Nanobody variants against a short-chain dehydrogenase

The site on this short-chain dehydrogenase from Myxococcota posed a problem of mixed chemistry: its largely helical surface set small and aliphatic side chains among charges of both signs. A nanobody had to cover the nonpolar parts while accommodating their charged neighbours. All complex structures and effects on binding described here were computed, not measured.

Target sequence: MPLPKHPRAVITGAASGLGRALAIELAGRQAKLLLADLNEEGSRETARLVASAGGEAHAVRCDVSRSDEVAALVGEADRALGGVDLVVNNAGVSAGGQVGETPLEDWAWVMGINLWGVIHGCHAFAPRFKEQRSGHFLNVASAAGFLSIPGAASYCVTKAGVVALSETLRLELAPYGAGVTVLCPTFFMTKIVESGRGFDQATREAVVKLMGRKGVQADYVARRAIEAVDADRLYAVPHRDGRWFWRLKRAVPELLQDVVMPRMARKRL

Starting nanobody: QLQLVESGGGLVQAGGSMRLSCAASRNIESYLVGWHRQAPGKQRELVAKIFRESISYADSVKGRFTISRDNTKNTVYLQMNSLKVEDTAVYYCAAENLFRIKKYWGQGTQVTVSS

Modelled complex:
């Protein structure tokens, strides 16, 4: 089901990165946006860019790890936008380290934002979409949701959870005419690693080098994501290498895990 | 580097029409593109802008000017109808990448409207 001509959208993690790029892309359709983030300065800058691009933006402070704060976004969207056509669950963080060495408080932090933050957004808005018999979730996962990244287990776990949630929710919403798209990009890790917990400098450099070699820009990923939402596609895997690995994971999972991934991990080291 | 070249300016009688073109050296589909003008002794002002499906105009030109784009030619146009002497100015094309916060300007083309 395509979006309305001038969609009303809630975007979490909207103060920078992909969330900002998604806001700008939607502004090109003269969208009305509720920008939800903890970073107020970043949200003001995103709102300025949205206004420049022809959209309308309202910023609200929101910690997606808190269910009550995400629930409050429903009422804010009604007041500021007159309702909601699209919910973008994009907020995310990361933590580094080996399993067994990464502090459990870093696990809890990543889980609370990357997975629980998406659960909270879906929980709060799915009843509204069922009642109105329209609406769409865009849940931002990662290629890490189906590929293995040594040193980033908590991130991988949360992104795999977002993929699983999206698949199930799409089936539940289909009878109501509402949809779900899960976005799995390969090259948006740089800012998350830079701002994440527990990454040493060598790991940060290695992740940036690996992901940066593909040269993917936030504008490209945002445009592909919105196109996927318009087409009512479940999976948005905007990068060719991501689509190849997606297929390999389904077709020959043991070859991927036992041969391909170990060889890629050794090259990185 | 993005290069912008304006063309289509010249002399026209009041009440006439003219179309300006802004040709880009590469794809500008992700750019906010605007036409600005600067009359003698005046400040440069935004006339029209386009980003995706979003279009806006200055009040002084609404209903008379139309901005459009042809992404296959990397070109943005400004169709100017019902021209007035007050529309006399140098017209500049600007392209801004909102995702990277970078802005580029053309060299300008003169439009002169005679009474």
């Amino acid at each position: 089901m395509p979006l309305p001509k001038h969609p009303r959208a809630v975007i979490t993690g909207a103060a920078s990165g992909l969330g900002r790029a998604l806001a700008i892309e939607l502004a090109g359709r003269q969208a009305k946006l509720l920008l939800a983030d903890l970073n107020e300065e970043g949200s003001r800058e995103t709102a300025r860019l949205v206004a420049s691009a022809g959209g309308e933006a309202h910023a609200v402070r929101c910690d997606v790890s808190r269910s009550d704060e995400v629930a409050a976004l429903v009422g804010e969207a009604d007041r500021a936008l007159g309702g909601v056509d699209l919910v973008v669950n994009n907020a995310g963080v990361s933590a580094g380290g080996q399993v067994g060495e990464t502090p459990l408080e870093d696990w809890a932090w990543v889980m609370g934002i990357n997975l629980w933050g998406v659960i909270h957004g879906c929980h709060a808005f799915a009843p509204r979409f069922k009642e109105q018999r329209s609406g769409h979730f865009l849940n931002v996962a990662s290629a890490a949701g189906f590929l293995s990244i040594p040193g980033a287990a908590s991130y991988c776990v949360t992104k795999a959870g977002v993929v699983a949630l999206s698949e199930t929710l799409r089936l539940e919403l289909a009878p109501y005419g509402a949809g779900v798209t899960v976005l799995c990009p390969t090259f948006f890790m740089t800012k998350i690693v830079e701002s994440g917990r527990g990454f040493d400098q060598a790991t940060r450099e290695a992740v940036v080098k690996l992901m940066g070699r593909k040269g993917v820009q936030a504008d490209y990923v945002a445009r592909r994501a919105i196109e996927a939402v318009d087409a009512d596609r479940l999976y948005a895997v905007p990068h060719r290498d991501g689509r190849w690995f997606w297929r390999l994971k389904r077709a020959v999972p043991e070859l991927l895990q036992d041969v391909v991934m170990p060889r890629m991990a050794r090259k990185r080291l | 580097q993005l290069q912008l070249v304006e063309s289509g300016g010249g002399l026209v009688q009041a009440g006439g029409s003219m179309r300006l073109s802004c040709a880009a050296s590469r794809n500008i589909e992700s750019y906010l593109v605007g036409w600005h003008r600067q009359a003698p002794g005046k400040q440069r002002e935004l006339v029209a802008k386009i980003f995706r499906e979003s279009i806006s105009y200055a009040d002084s030109v609404k209903g008379r000017f139309t901005i459009s784009r042809d992404n296959t030619k990397n070109t943005v146009y400004l169709q100017m109808n019902s021209l007035k002497v007050e529309d006399t100015a140098v017209y500049y094309c600007a392209a801004e990448n909102l995702f990277r916060i970078k802005k580029y300007w053309g060299q300008g083309t003169q439009v002169t409207v005679s009474s």

Each candidate was made from, and compared with, the best design so far, called the parent. Replacements always refer to the nanobody.

1. R52S/F99R changed two loops. In CDR2, R52 formed a salt bridge with target E25 and lay against G28 and R223; in CDR3, F99 covered target A21, I24 and D219. Think of the pair as a large downgrade to predicted binding. The candidate could not be placed reliably, plausibly because a salt bridge was removed and a charge brought to a partly nonpolar patch.

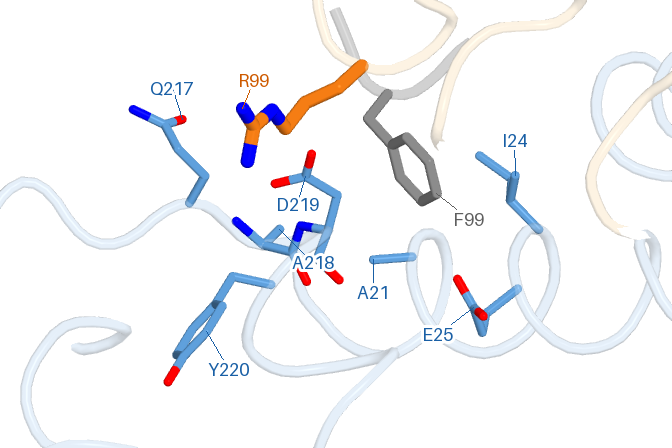
F99R overlaid on the parent's pose near target A21, I24 and D219, with the old side chain gray, the new one orange and target residues blue. Dashes in these pictures mark polar contacts in a single prediction; a bond that most other predictions lack is treated as absent in the text.

2. S30M replaced a CDR1 serine that only grazed target D219. Modeling suggested that the nanobody lost much of its affinity. No dependable binding mode emerged, perhaps because a long nonpolar side chain fitted poorly beside the carboxylate.

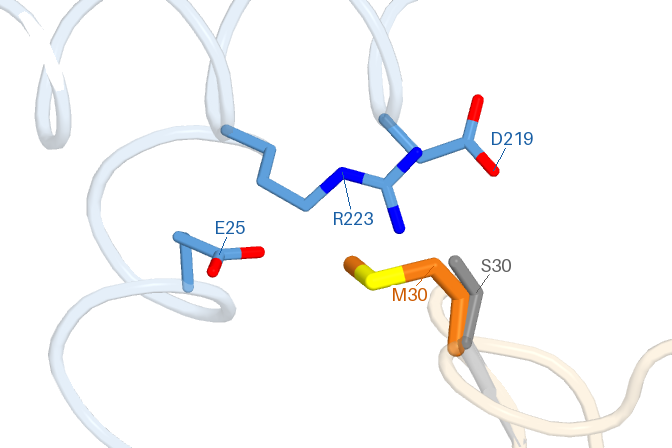
S30M overlaid on the parent's pose, with target E25, D219 and R223.

3. S54A/F99L altered F99, over target A21, I24 and D219, and CDR2 S54, which touched target G28 and Q30 and hydrogen-bonded to the backbones of G28 and A53. The predicted consequence for complex formation was a gain, and this candidate became the parent. A54 gave up only the bond to target A53, while L99 kept the ring's partners and added target R20 and A218. Leucine may have fitted better between the helices, although neither replacement was tested alone.

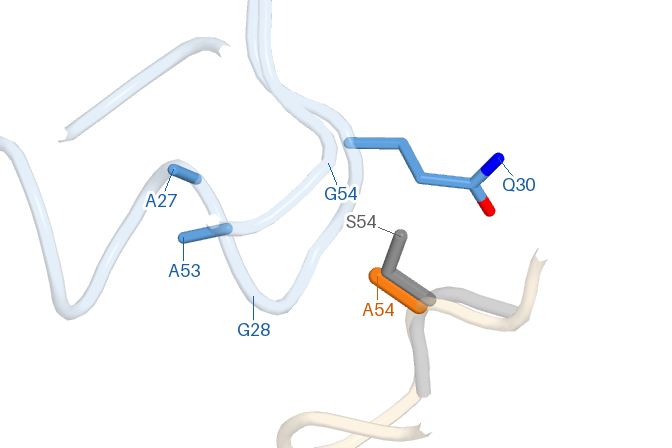
S54A beside target G28, Q30 and A53.

4. I101K replaced a CDR3 isoleucine that had no consistent partner on the target. This counted as an upgrade to predicted binding and was carried forward. K101 formed a salt bridge with target E45, which probably outweighed its proximity to the target's positive R20 and R48.

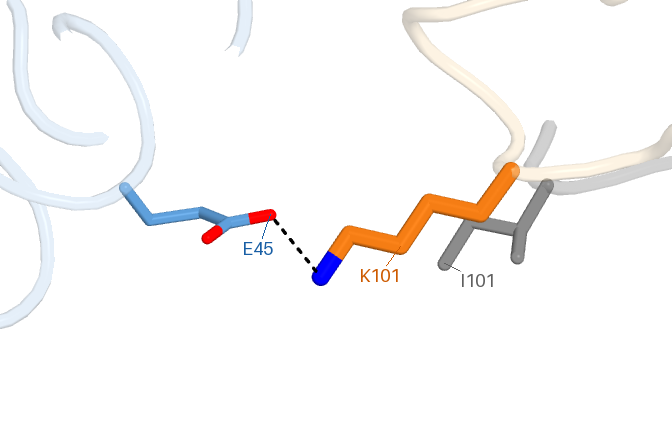
I101K and target E45.

5. L98R changed the CDR3 leucine resting on target I24, L49, S52 and A53. In the model, affinity fell sharply. The complex had no well-defined arrangement, and the likely reason was the cost of burying a charged group on a mostly nonpolar patch.

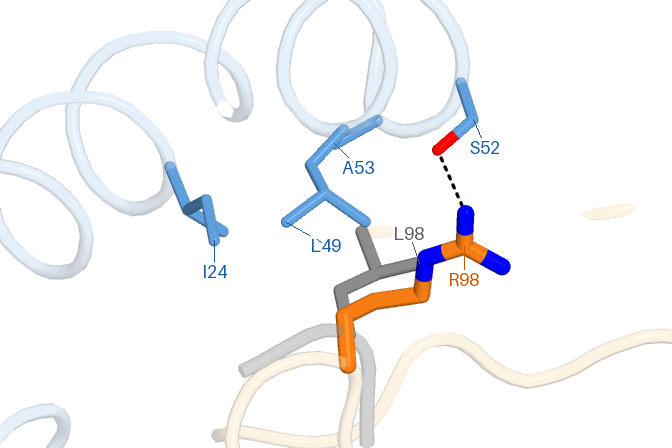
L98R among target I24, L49, S52 and A53.

6. E53D shortened a CDR2 residue whose backbone hydrogen-bonded to that of target G28. It made essentially no difference to computed complex formation, and the parent was kept. D53 made the same bond, as expected of an interaction that did not use the side chain.

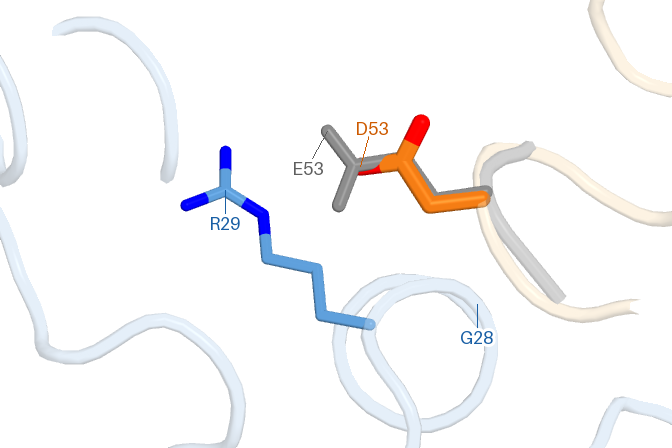
E53D beside target G28 and R29.

7. E53G/L98F changed that same backbone partner of target G28, along with the leucine on target I24, L49, S52 and A53. The pair amounted to a severe downgrade in predicted binding. G53 kept its bond, but F98 lost target I24 and A53, and nanobody K101 lost its salt bridge. The bulky ring may have displaced CDR3, though added flexibility from glycine could also have contributed.

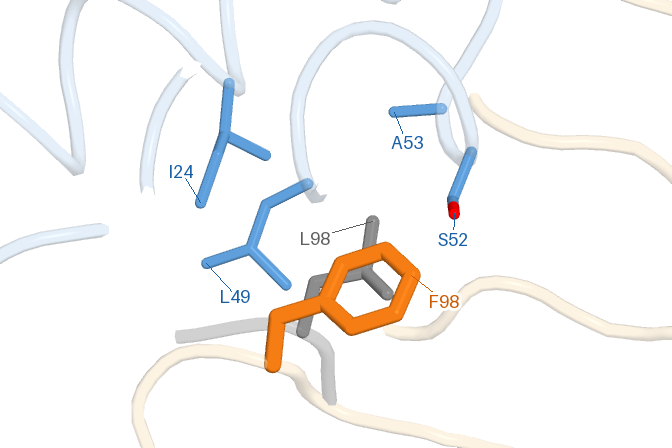
L98F with target I24, L49, S52 and A53.

8. A54Q/L99F enlarged the alanine against target G28 and the leucine spanning target R20, A21, I24, A218 and D219. Modeling pointed to a large loss of affinity. Q54 kept its backbone bond and reached target Q30 and G54, but F99 missed target R20 and A218, and nanobody R52 no longer leaned on target R223. This agreed with candidate 3 in suggesting that compact residues fitted better, again without separating the two positions.

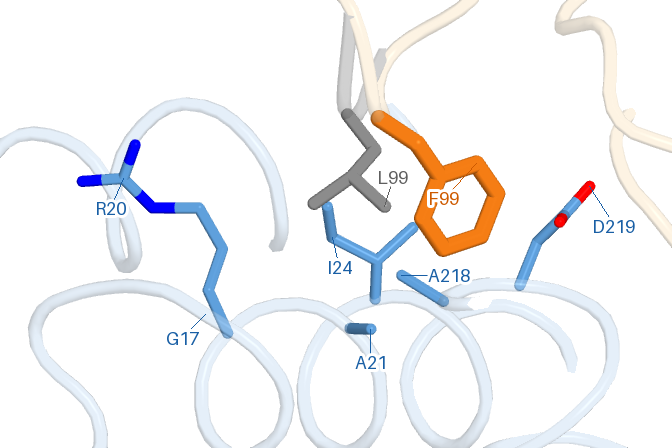
L99F with target R20, A21, I24, A218 and D219.

9. E29W/F51H replaced the CDR1 glutamate paired with target R223 and the CDR2 phenylalanine lying on target I24, G28 and A53. For complex formation, the computed result was a loss. W29 lay against target R223 with no salt bridge, while H51 kept the ring's contacts and hydrogen-bonded to the backbone of target A53. Nanobody R52 again lost its packing against R223. The new bond apparently could not repay the missing charge pair, the more polar ring, or both.

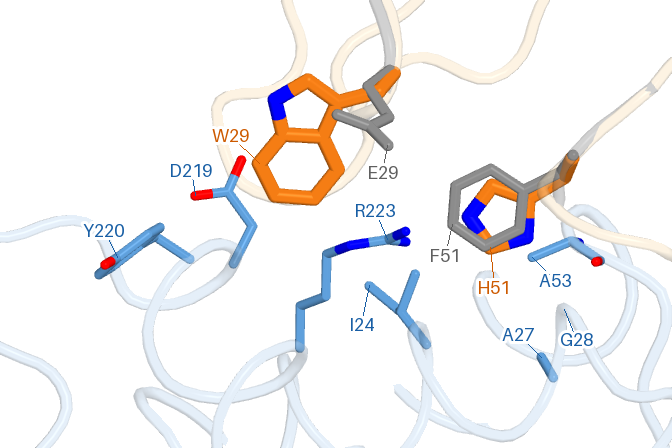
F51H and E29W with target I24, G28, A53 and R223.

10. F51V/K101L exchanged the ring over target I24, G28 and A53 and the lysine paired with target E45. Think of this as a major downgrade to modeled binding. No trustworthy placement was found; reduced nonpolar coverage and removal of the salt bridge were both plausible causes.

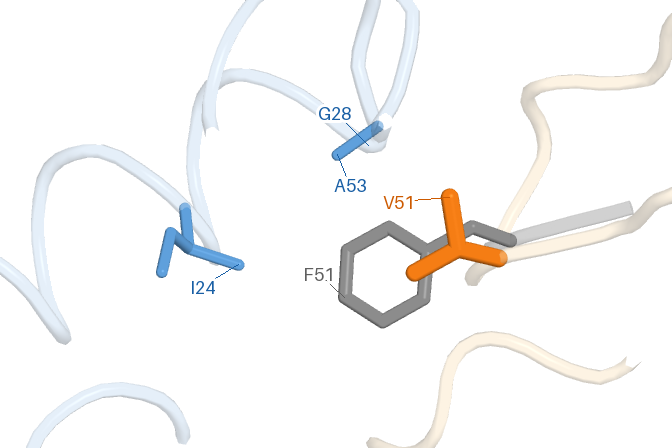
F51V near target I24, G28 and A53.

11. S30G removed a side chain that, in this parent, touched and hydrogen-bonded to target D219. Modeling suggested that the nanobody retained about the same affinity, and the parent stood. G30 made no persistent contact, so the bond seemed dispensable. Taken with S30M, this implied that small size mattered more than the hydroxyl.

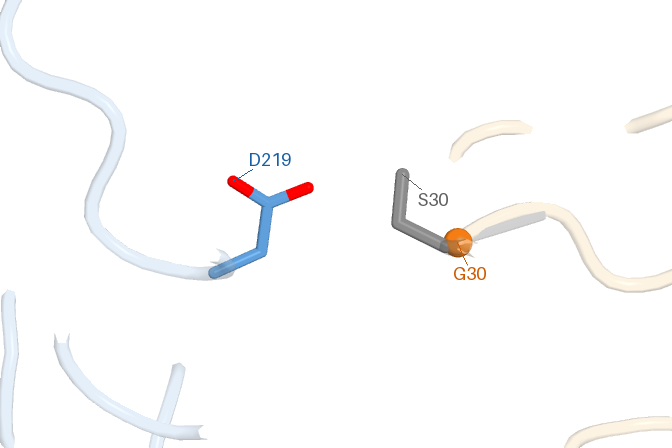
S30G and target D219.

12. E29D shortened the acid paired with target R223. Predicted complex formation was about unchanged, and the replacement was not adopted. D29 preserved the salt bridge, presumably because the flexible arginine could meet a carboxylate at either length.

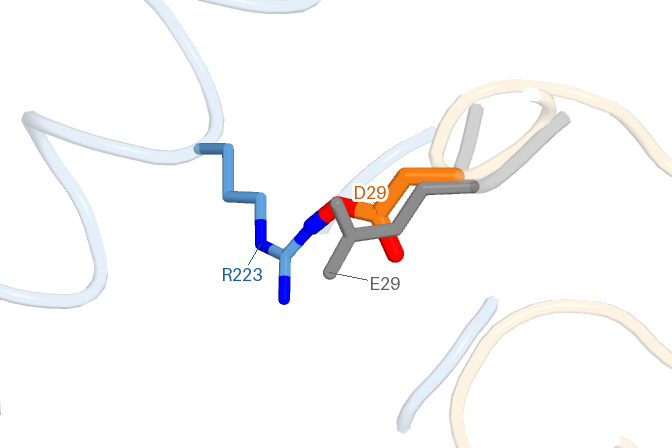
E29D and target R223.

13. E53T put a branched, uncharged residue at a position bonded through its backbone to target G28. It was neutral for predicted binding, so E53 stayed. T53 kept that bond and added another to the same glycine's backbone, which perhaps did little more than replace a bond to water.

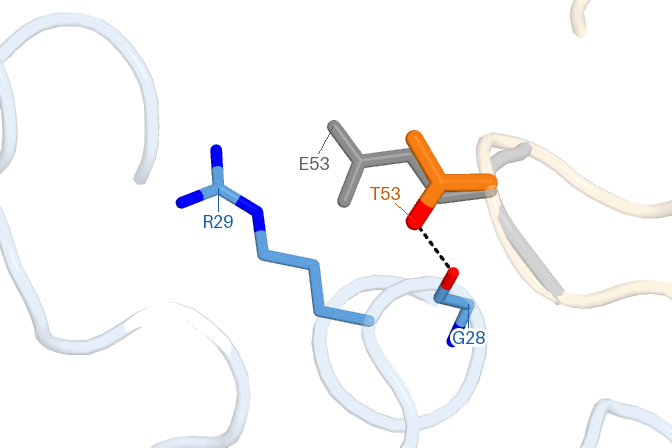
E53T beside target G28 and R29.

14. R52Y replaced the arginine that bridged to target E25 and lay along G28 and the like-charged R223. Modeled affinity dropped steeply. The candidate had no reliable orientation on the target. Since tyrosine offered bulk without charge, the salt bridge was probably what mattered, consistent with the serine in candidate 1.

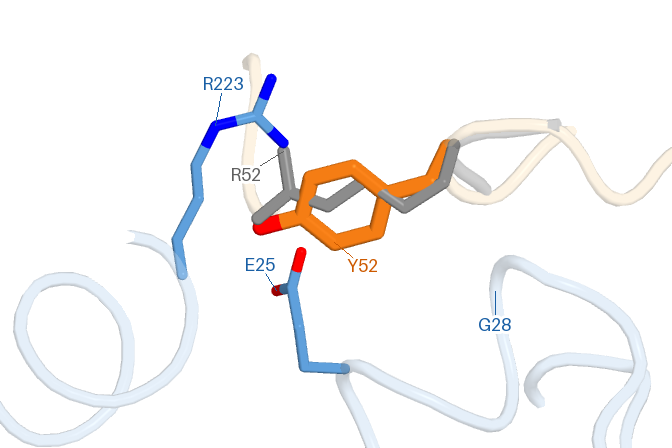
R52Y overlaid on the parent's pose, with target E25, G28 and R223.

15. E29Y/F51I revisited the acid facing target R223 and the ring on target I24, G28 and A53. The predicted consequence for the complex was a heavy loss. Y29 touched target R223 and hydrogen-bonded to E25, I51 retained only target A53, and nanobody R52 shifted its packing from target R223 to E25. A branched side chain probably covered this shallow surface less well than a ring, but the lost salt bridge may have shared the blame.

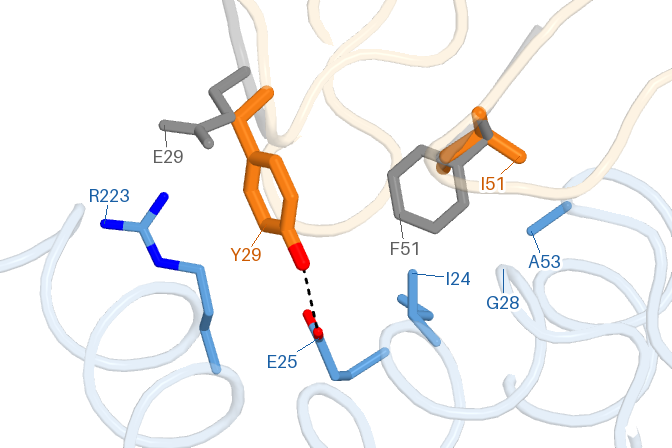
F51I and E29Y with target I24, E25, G28, A53 and R223.

16. L32Y enlarged a CDR1 leucine in glancing contact with target S52. This was a large downgrade to predicted binding. Y32 made the same marginal contact, which did not explain the result. Nanobody L98 lost target L49, so the ring may have acted indirectly by crowding CDR3.

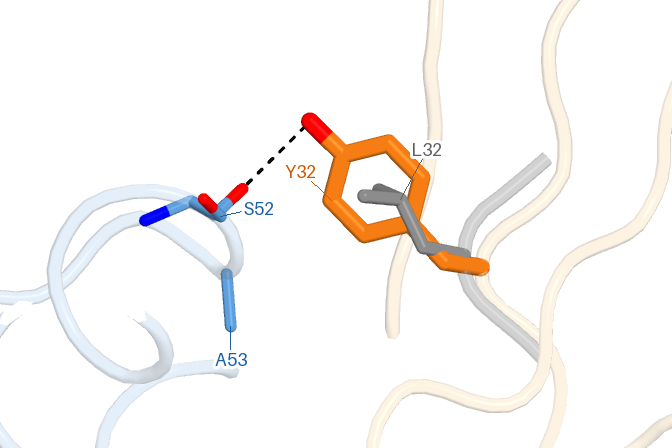
L32Y near target S52 and A53.

The best design was candidate 4, carrying S54A/F99L/I101K. It was predicted to bind far better than the start, with moderate confidence in the modeled interface.

Final nanobody: QLQLVESGGGLVQAGGSMRLSCAASRNIESYLVGWHRQAPGKQRELVAKIFREAISYADSVKGRFTISRDNTKNTVYLQMNSLKVEDTAVYYCAAENLLRKKKYWGQGTQVTVSS

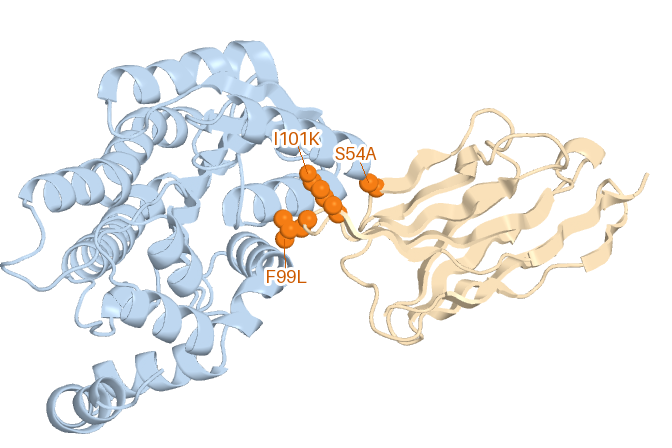
The final complex, with the target pale blue, the nanobody pale orange and the side chains of S54A/F99L/I101K as orange spheres.

The predictions favored a nonpolar center built around target I24, with nanobody F51 extending over target G28 and A53, L98 toward target L49, and L99 toward target A21 and A218. Around it they favored complementary charges: R52 for target E25, K101 for target E45, and either acid at position 29 for target R223. Nanobody R100 also paired with target D219, and K49 bonded to the backbone of target S52, though neither was varied. Positions 53 and 54 held target G28 through their backbones, with glutamate, aspartate or threonine acceptable at 53 and alanine in the best combination at 54. Position 30 suited a small residue.

The clearest things to avoid in the models were arginine at 98, tyrosine at 52 or 32, and methionine at 30. Paired replacements also argued, less directly, against aromatic rings at 29, 98 or 99, glutamine at 54, and smaller or more polar substitutes for F51.